The target is the UPF0102 protein DJ90_6574 from Bacillota. The site is a helical face, charged at one end and more hydrophobic at the other, together with neighbouring strand and loop residues.

Target sequence: MRGDERKARGREAEQAAGDYLNTLGYTILKRNWRCRSGELDLIAKDGHTIVIVEVRSRSHRAAAFGTPAESITPRKIKQVRDTAAVYLHQTGQTLADVRFDVVAVTYGPEDKPTVEHIKNAF

The starting binder is an antibody Fv: VH: QVQLVQSGAEVKKPGSSVKVSCKASGYTSPFSYIHWVRQAPGQGLEWMGEILLIFGATDYNQRFKGRVTITADESTSTAYMELSSLRSEDTAVYYCARKGLPNPFALDIWGQGTLVTVSS VL: DIVMTQTPLSLSVTPGQPASISCRSSQSMNDSDGFIYRHWYLQKPGQSPQLLIYEVSNRASGVPDRFSGSGSGTDFTLKISRVEAEDVGVYYCMQDIDHPITFGQGTKLEIK

In silico complex, binder last:
């Protein structure tokens, strides 16, 4: 089923993104945090900054057609911001510095995926 | 309980700017948005832009092509909308409205409106 | 931009009779996440807009139960089971699924 395969692929990319962020010294706070306005793929901490991370998986061929930031729609940005506001409200983080990043995970013929990290993507 | 009180009516000349204030009386969560919506005489509602209070993040209707600037001052619980390079077509009532996140995801509280008249 | 098309643009209704206002979006809303971003507003004569129905089908505080909303896909509908004199004004549908936020053209409701 395409839905099940897409979810499995998506979870693999989210795991790879989390592993990458850990190598940078980020702390992963939550994965796949959901509310009725949407889902946050990863919520991390870089020092005192809460980092909301949108994870994108793509083939090596698809990476040749644009950057991850160019593929993020205004509607998706709105959903992520709304959902982040709900998260911060529920966790009482009224004074947190917050940043929105994109991590693109590109799968090619090699064994290891390529990771591109765009800070302050939106 | 929460009220949005806007600044008074203004008469402006073409080419000038106007800055409308929107003060929240009562508690407004930092997780809320303040939106600006205008209504030309006899016309419908037109969205101008928003600010998400906790982040100071803004988004604008591109039809205004950078003529709109929305800001907020947390210390005074006041949001501002500035419209520059005014034209006669900008004559309208300007509303601020709150979107209260997480509930409701809607513009649930509106200011009284500010009439801005642009005439030579 | 998502275009919101209301029909009819004008209604003249005998008191006690039902009314129905339709709103269609120019883009498909094929999943449930869009329902939290579609609303109805009423602007009574000389007043600011006020929230009437939020998230397609929920009445705002103080709104009588003769008002109801429904919808799916690109279409959503406001119904008034029995129109009263206080219901006079202009009704706007609105979407906040995608920016810019857009409103319908408005439906003016009058009493016959």
């Amino acid at each position: 089923m395409r839905g099940d395969e897409r979810k499995a692929r998506g979870r693999e990319a989210e795991q790879a993104a989390g592993d990458y962020l850990n190598t940078l010294g980020y702390t992963i706070l939550k994965r796949n945090w959901r509310c009725r306005s949407g889902e946050l793929d990863l919520i991390a901490k870089d020092g005192h900054t809460i980092v909301i991370v949108e994870v994108r998986s793509r083939s090596h061929r698809a990476a040749a057609f644009g950057t991850p930031a160019e593929s993020i729609t205004p509607r998706k940005i709105k959903q992520v911001r709304d959902t982040a506001a709900v998260y911060l409200h529920q966790t009482g983080q009224t004074l947190a510095d917050v940043r929105f990043d994109v991590v693109a995970v590109t799968y090619g013929p090699e064994d290891k995926p390529t990771v591109e990290h765009i800070k302050n993507a939106f | 309980q929460v009220q949005l009180v806007q600044s008074g009516a203004e008469v402006k000349k073409p080419g000038s700017s106007v800055k409308v204030s929107c003060k929240a009386s009562g508690y407004t969560s930092p997780f809320s948005y303040i939106h600006w919506v205008r209504q030309a005489p006899g016309q419908g509602l037109e969205w101008m832009g928003e600010i998400l209070l906790i982040f100071g993040a803004t988004d604008y209707n591109q039809r205004f092509k950078g003529r709109v600037t929305i800001t907020a001052d947390e210390s005074t619980s006041t949001a501002y909308m500035e419209l520059s390079s005014l034209r006669s077509e900008d004559t309208a009532v300007y509303y601020c409205a709150r979107k209260g996140l997480p509930n409701p995801f809607a513009l649930d509280i509106w200011g009284q409106g500010t009439l801005v008249t642009v005439s030579s | 931009d998502i275009v919101m098309t209301q029909t009819p643009l004008s209604l003249s209704v005998t008191p006690g009779q039902p009314a129905s206002i339709s709103c269609r979006s120019s883009q498909s809303m094929n999943d449930s996440d869009g329902f939290i971003y579609r609303h109805w507003y009423l602007q009574k004569p000389g007043q600011s807009p006020q929230l009437l129905i939020y998230e397609v089908s929920n009445r705002a505080s103080g709104v009588p139960d003769r008002f109801s909303g429904s919808g799916s896909g690109t279409d959503f509908t406001l119904k008034i089971s029995r129109v009263e004199a206080e219901d006079v004004g202009v009704y706007y549908c609105m979407q906040d699924i995608d920016h810019p936020i857009t409103f319908g053209q408005g439906t003016k409701l009058e009493i016959k």

All structures and outcomes here are computed predictions, not measurements. Numbering runs sequentially along each chain; binder residues are marked VH or VL, and unmarked residues are the target's. Each variant is made from, and compared with, the best design so far, called the template.

At the start, VH P30 rests against T94, and VL F35 has no steady target contact. What do the swaps VH P30→R and VL F35→Y do?

Result: The pair is predicted to be beneficial and becomes the template. VH R30 hydrogen-bonds to the T94 backbone, VL Y35 lies against R36, and VL Y37 gains a hydrogen bond to R36. Added contact at both edges of the site may explain the gain, though neither swap is isolated.

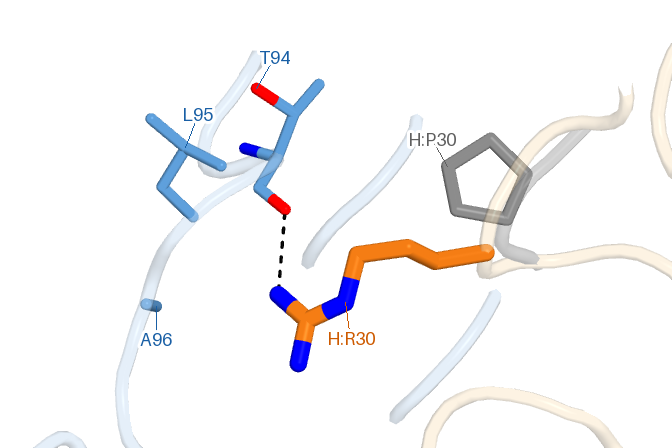
VH P30→R near T94, L95 and A96, with the old side chain gray, the new one orange and target residues blue. Dashes in these pictures mark polar contacts in a single prediction; only those that persist from model to model count as bonds in the text.

VH E50 forms a salt bridge with K78 but sits near the like-charged D82. How does VH E50→Q fare?

Result: It is predicted to weaken binding greatly. The glutamine only grazes K78, and VL Y37 loses its hold on R36. Since glutamine keeps the size but removes the charge, the salt bridge probably outweighs any repulsion from D82.

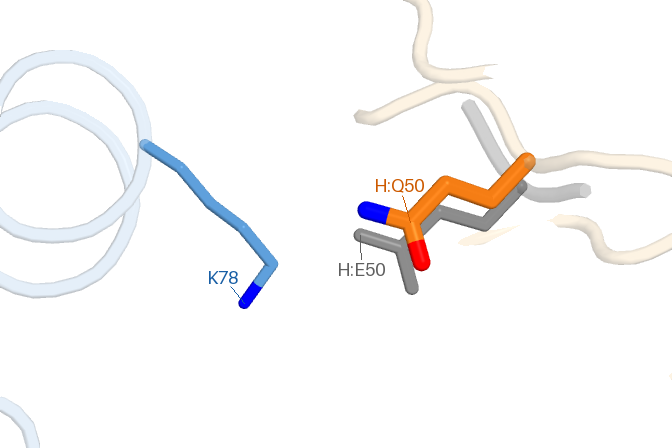
VH E50→Q beside K78.

VH F31 nestles against A85, L88, H89 and T94, while VH L52 touches A85. What follows from VH F31→K with VH L52→Y?

Result: The modelled interface deteriorates sharply. No reliable pose emerges, so new contacts cannot be read. A charge in a largely hydrophobic patch, or crowding by the tyrosine, could be responsible.

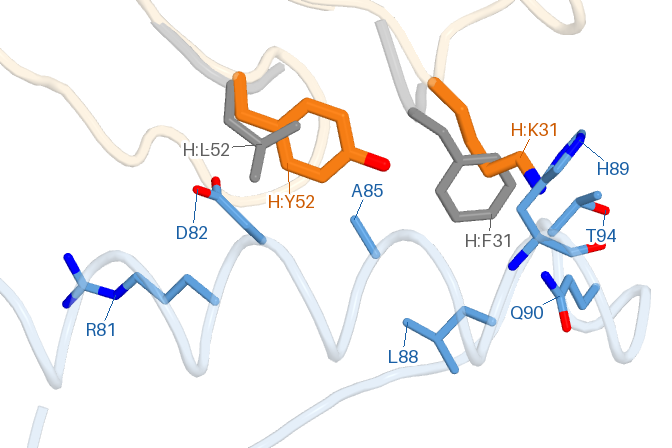
VH F31→K and VH L52→Y laid onto the template's pose, with R81, D82, A85, L88, H89 and T94.

VH R30 hydrogen-bonds to the T94 backbone, and VH I54 brushes A85 and L88. What about VH R30→F with VH I54→V?

Result: The variant is predicted to be neutral, and the template stays. VH F30 skims T94, while VH V54 keeps the same light contacts. The backbone hydrogen bond therefore seems dispensable.

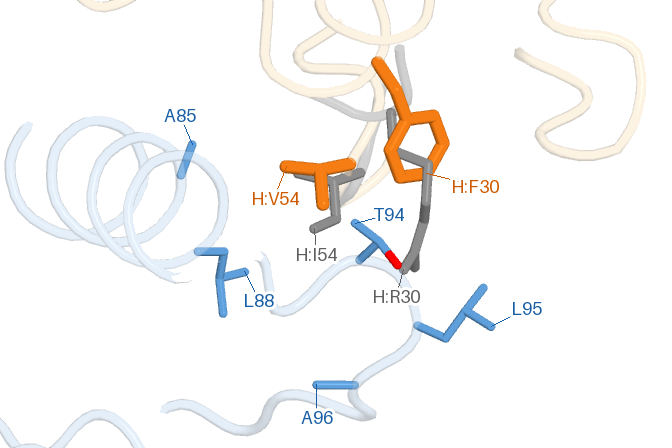
VH R30→F and VH I54→V near A85, L88 and T94.

With VH F31 against A85, L88, H89 and T94, and VH L52 against A85, what happens on making VH F31→Q and VH L52→W?

Result: The swaps are predicted to be deleterious. VH Q31 keeps those neighbours except H89, and VH W52 reaches R81, A85 and F100. The pose shifts: VH R30 trades T94 for a salt bridge with D97, VH F55 leaves R81, and the bridge from VH E50 to K78 breaks. That last loss may outweigh the added contacts.

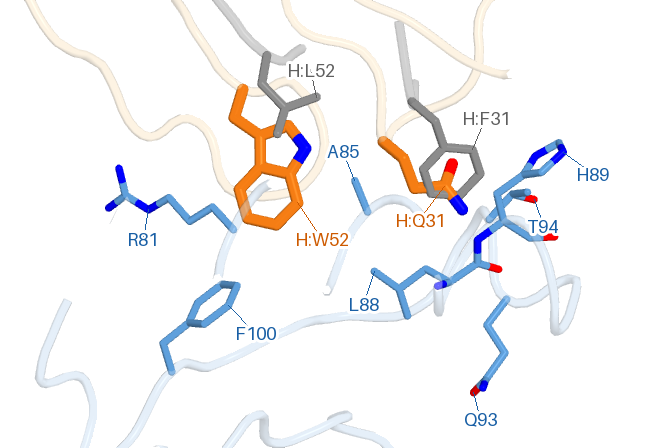
VH F31→Q and VH L52→W among R81, A85, L88, H89, T94 and F100.

VH F31 covers the patch around A85 and L88, which VH I54 only just reaches. How do the conservative swaps VH F31→Y and VH I54→L fare?

Result: Predicted binding is much weaker, and there is no dependable pose to explain why. The patch may not accommodate an added hydroxyl, or leucine's different branching may fit poorly.

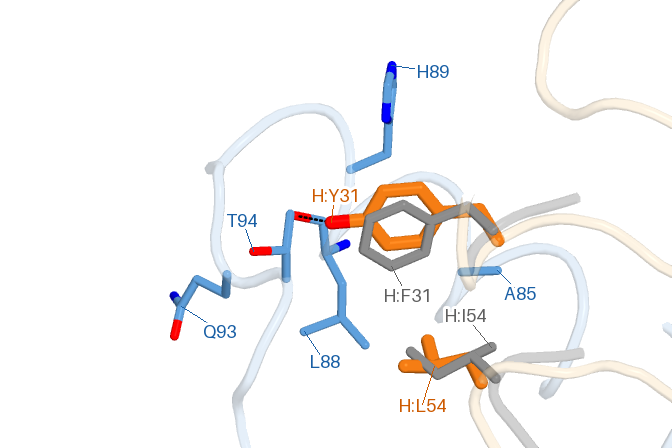
VH F31→Y and VH I54→L near A85, L88, H89 and T94.

VH Y33 hydrogen-bonds to D82, and VH L101 lies against A85, V86 and H89. What is the effect of VH Y33→T with VH L101→I?

Result: The pair is predicted to be strongly deleterious. VH T33 makes no steady contact, VH I101 keeps A85 and V86 but loses H89, and VL Y35 and VL Y37 lose interactions with R36. Both new side chains branch near the backbone and might distort the binding loops, but their effects cannot be separated.

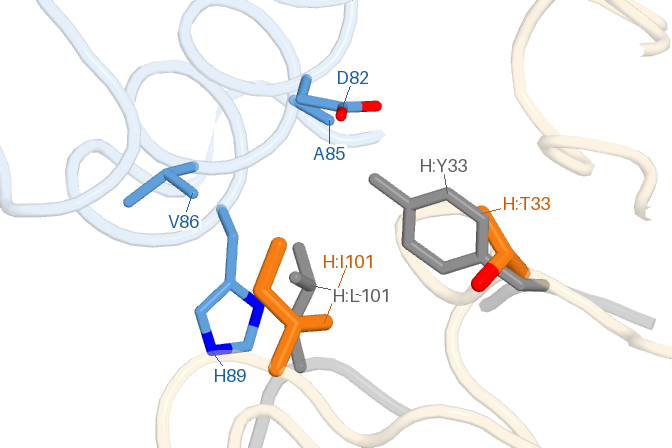
VH Y33→T and VH L101→I with D82, A85, V86 and H89.

VH F105 leans on R36, and VL H99 on K78. What do VH F105→R and VL H99→N bring?

Result: The modelled interface improves, and both swaps enter the template. VH R105 lightly touches R36 and S37, and VL N99 grazes K78. VH Y33 gains a hydrogen bond to K78, but VH K99 approaches that like charge and some hydrophobic contact with A85 and V86 disappears. These contacts do not clearly explain the gain.

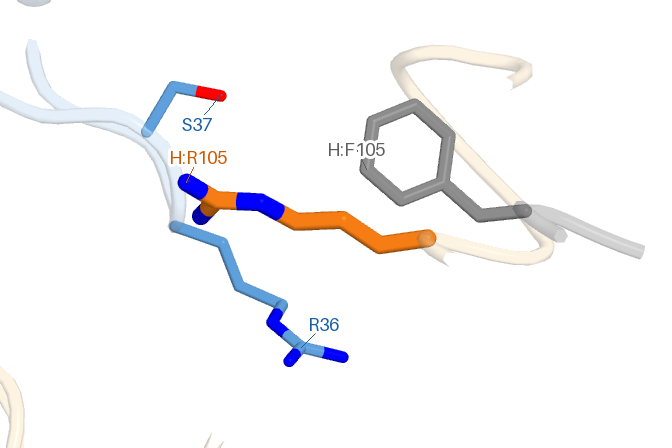
VH F105→R beside R36 and S37.

VH K99 sits near the like-charged K78, while VL E55 forms a salt bridge with R36. What comes of VH K99→Q with VL E55→W?

Result: The variant is predicted to weaken binding substantially. Neither new residue holds a target contact, and VH R105 now lies near K78. Losing the R36 salt bridge is a likely cost, although the lysine swap may contribute.

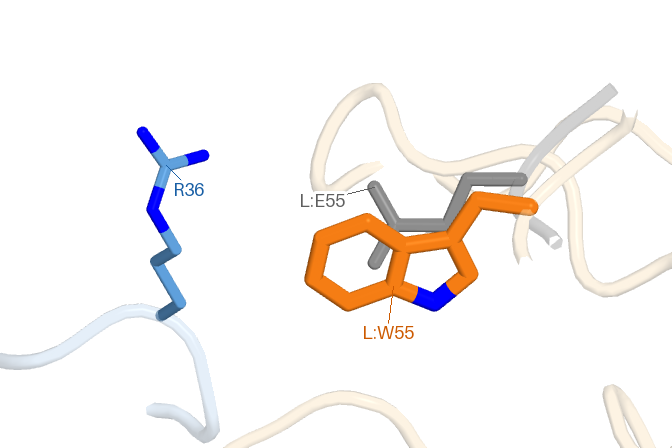
VL E55→W beside R36.

VH G100, in CDR-H3, has no stable contact with the target. What does VH G100→Y do?

Result: It is predicted to strengthen binding and is carried forward. The tyrosine hydrogen-bonds to H89, probably helping by spanning a gap that glycine cannot while leaving other contacts intact.

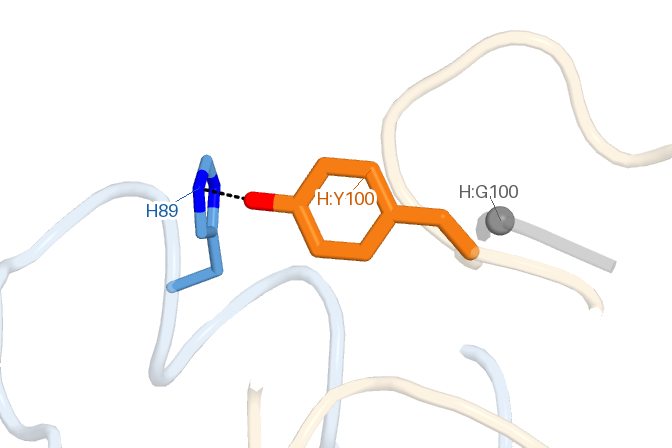
VH G100→Y beside H89.

VH P102 rests on H89, and VH R105 now hydrogen-bonds to S37 near the like-charged R36. How do VH P102→S and VH R105→W compare?

Result: The modelled interface is about as good as before, so the template stands. VH S102 loses H89, but VH Y100 settles against it, and VH W105 meets R36, S37 and V86. Gains and losses may cancel.

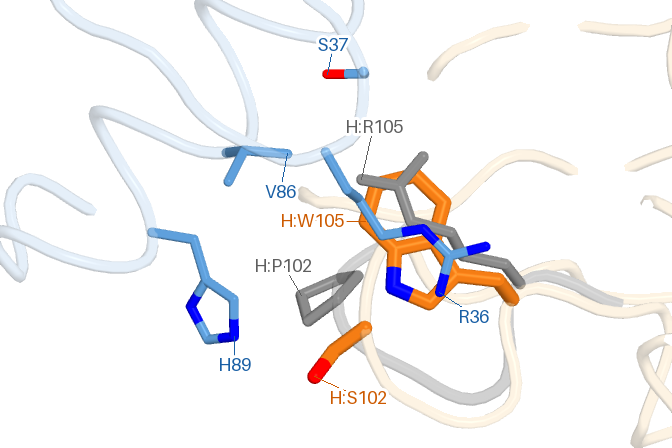
VH P102→S and VH R105→W with R36, S37, V86 and H89.

VH Y33 hydrogen-bonds to K78 and D82 and lies against D82. What happens with VH Y33→S?

Result: The swap is predicted to be neutral and is not kept. Serine makes no steady contact, but VH L52 meets A85, VH P104 meets R36, and VL D98 forms a salt bridge with R75, perhaps compensating. Losing this tyrosine may thus not explain the earlier threonine variant, though the template has since changed.

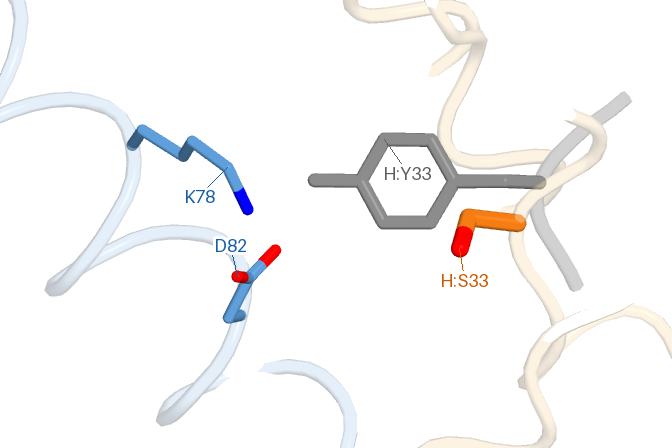
VH Y33→S near K78 and D82.

VL D33 brushes R36, and VL Y37 hydrogen-bonds to it. What follows from VL D33→W with VL Y37→E?

Result: Predicted binding is little changed, and the template stays. VL W33 lies along R34, C35 and R36, hydrogen-bonding to the backbone of C35 and R36, while VL E37 and VL D31 form salt bridges with R36. The cost of stripping water from these polar groups may offset the new interactions.

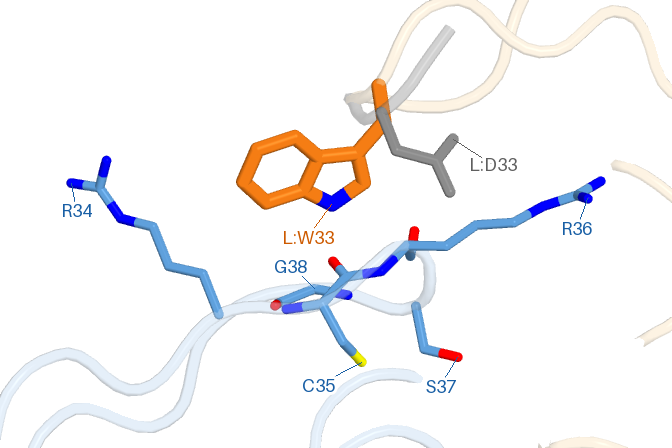
VL D33→W along the target loop from R34 to G38.

VH L101 now rests against D82, and VL D33 just reaches R36. What about VH L101→D with VL D33→Y?

Result: The modelled interface deteriorates. VH D101 only skims H89, and VH Y33 loses its hydrogen bond to K78, although VL Y33 contacts R34, R36 and G38. Replacing a hydrophobic side chain with an acid near D82 is a plausible cause, but that swap is not tested alone.

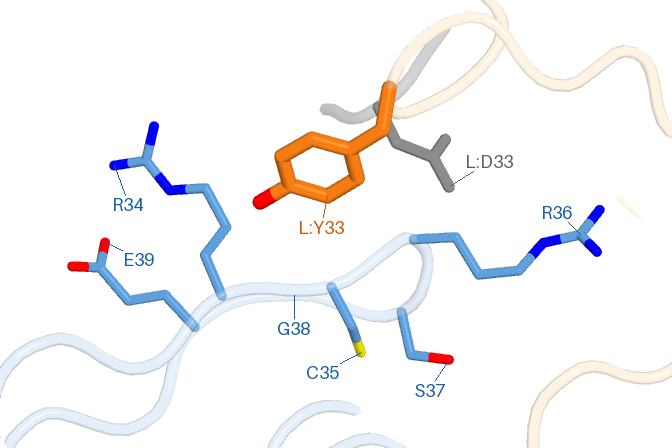
VL D33→Y along the target residues from R34 to E39.

VL Y37 hydrogen-bonds to R36. How does VL Y37→H fare by itself?

Result: It is predicted to be neutral and is not adopted. Histidine has no lasting contact, but the VL G34 backbone hydrogen-bonds to R36, and VL D33 and VL Y35 meet S37. CDR-L1 seems able to hold this loop in alternative ways.

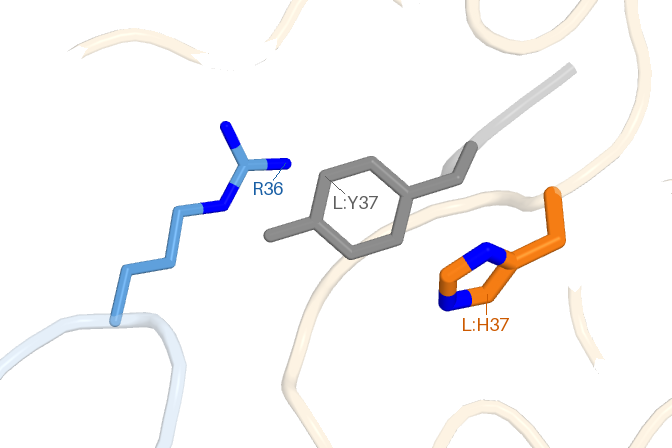
VL Y37→H near R36.

VL Y35 lies against R36. What is the effect of VL Y35→Q?

Result: The modelled interface holds level, leaving the template in place. Glutamine makes no steady contact, which suggests that the ring contributes little in this template.

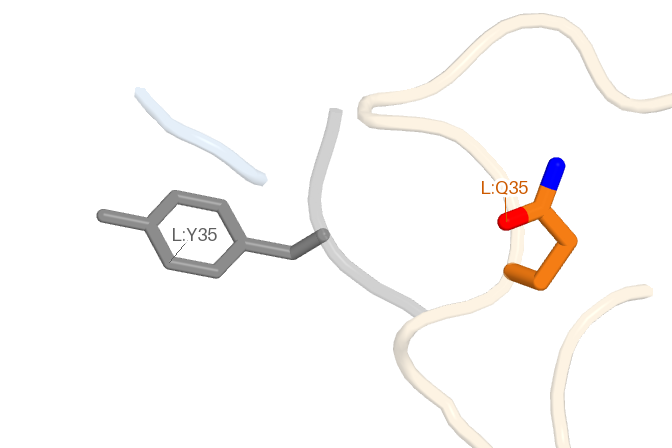
VL Y35→Q, with the old binder laid onto the new pose and no target residue close enough to draw.

VL S32 has no steady target contact, while VL Y37 hydrogen-bonds to R36. What do VL S32→K and VL Y37→V do?

Result: The pair is predicted to be neutral and is not retained. Neither new residue engages the target consistently, again suggesting that this hydrogen bond to R36 is optional.

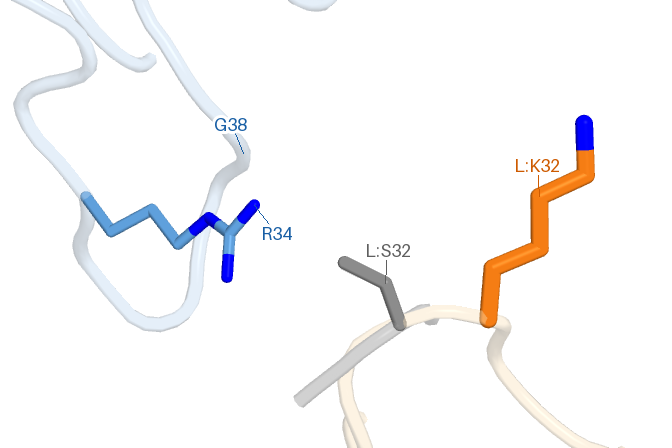
VL S32→K near R34 and G38.

The best design overall carries VH P30→R, VH G100→Y, VH F105→R, VL F35→Y and VL H99→N. Its interface is modelled with confidence, and it is predicted to bind far better than the start.

Final sequences: VH: QVQLVQSGAEVKKPGSSVKVSCKASGYTSRFSYIHWVRQAPGQGLEWMGEILLIFGATDYNQRFKGRVTITADESTSTAYMELSSLRSEDTAVYYCARKYLPNPRALDIWGQGTLVTVSS VL: DIVMTQTPLSLSVTPGQPASISCRSSQSMNDSDGYIYRHWYLQKPGQSPQLLIYEVSNRASGVPDRFSGSGSGTDFTLKISRVEAEDVGVYYCMQDIDNPITFGQGTKLEIK

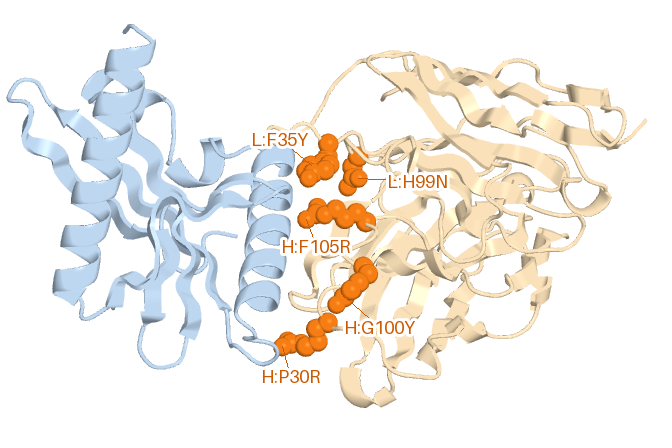
The final complex, with the target pale blue, the binder pale orange and side chains that differ from the start as orange spheres.

Against this target, the predictions favor a hydrophobic patch supported by acidic partners for its basic residues. VH F31 covers A85, L88, H89 and T94, while VH F55, never swapped, spans R81, A84, A85, L88, V98 and F100. VH E50 pairs with K78, and VL E55 with R36. The clearest evidence, from single swaps, supports glutamate at VH 50 and a tyrosine at VH 100 that reaches H89.

The predictions disfavor neutralizing VH E50. On the less certain evidence of paired swaps, they also disfavor removing VL E55, making VH 31 more polar, enlarging VH L52 or replacing VH L101. They tolerate more variety at VH 30, VL 35 and VL 37, and show no clear reward for further contacts with the R36 loop.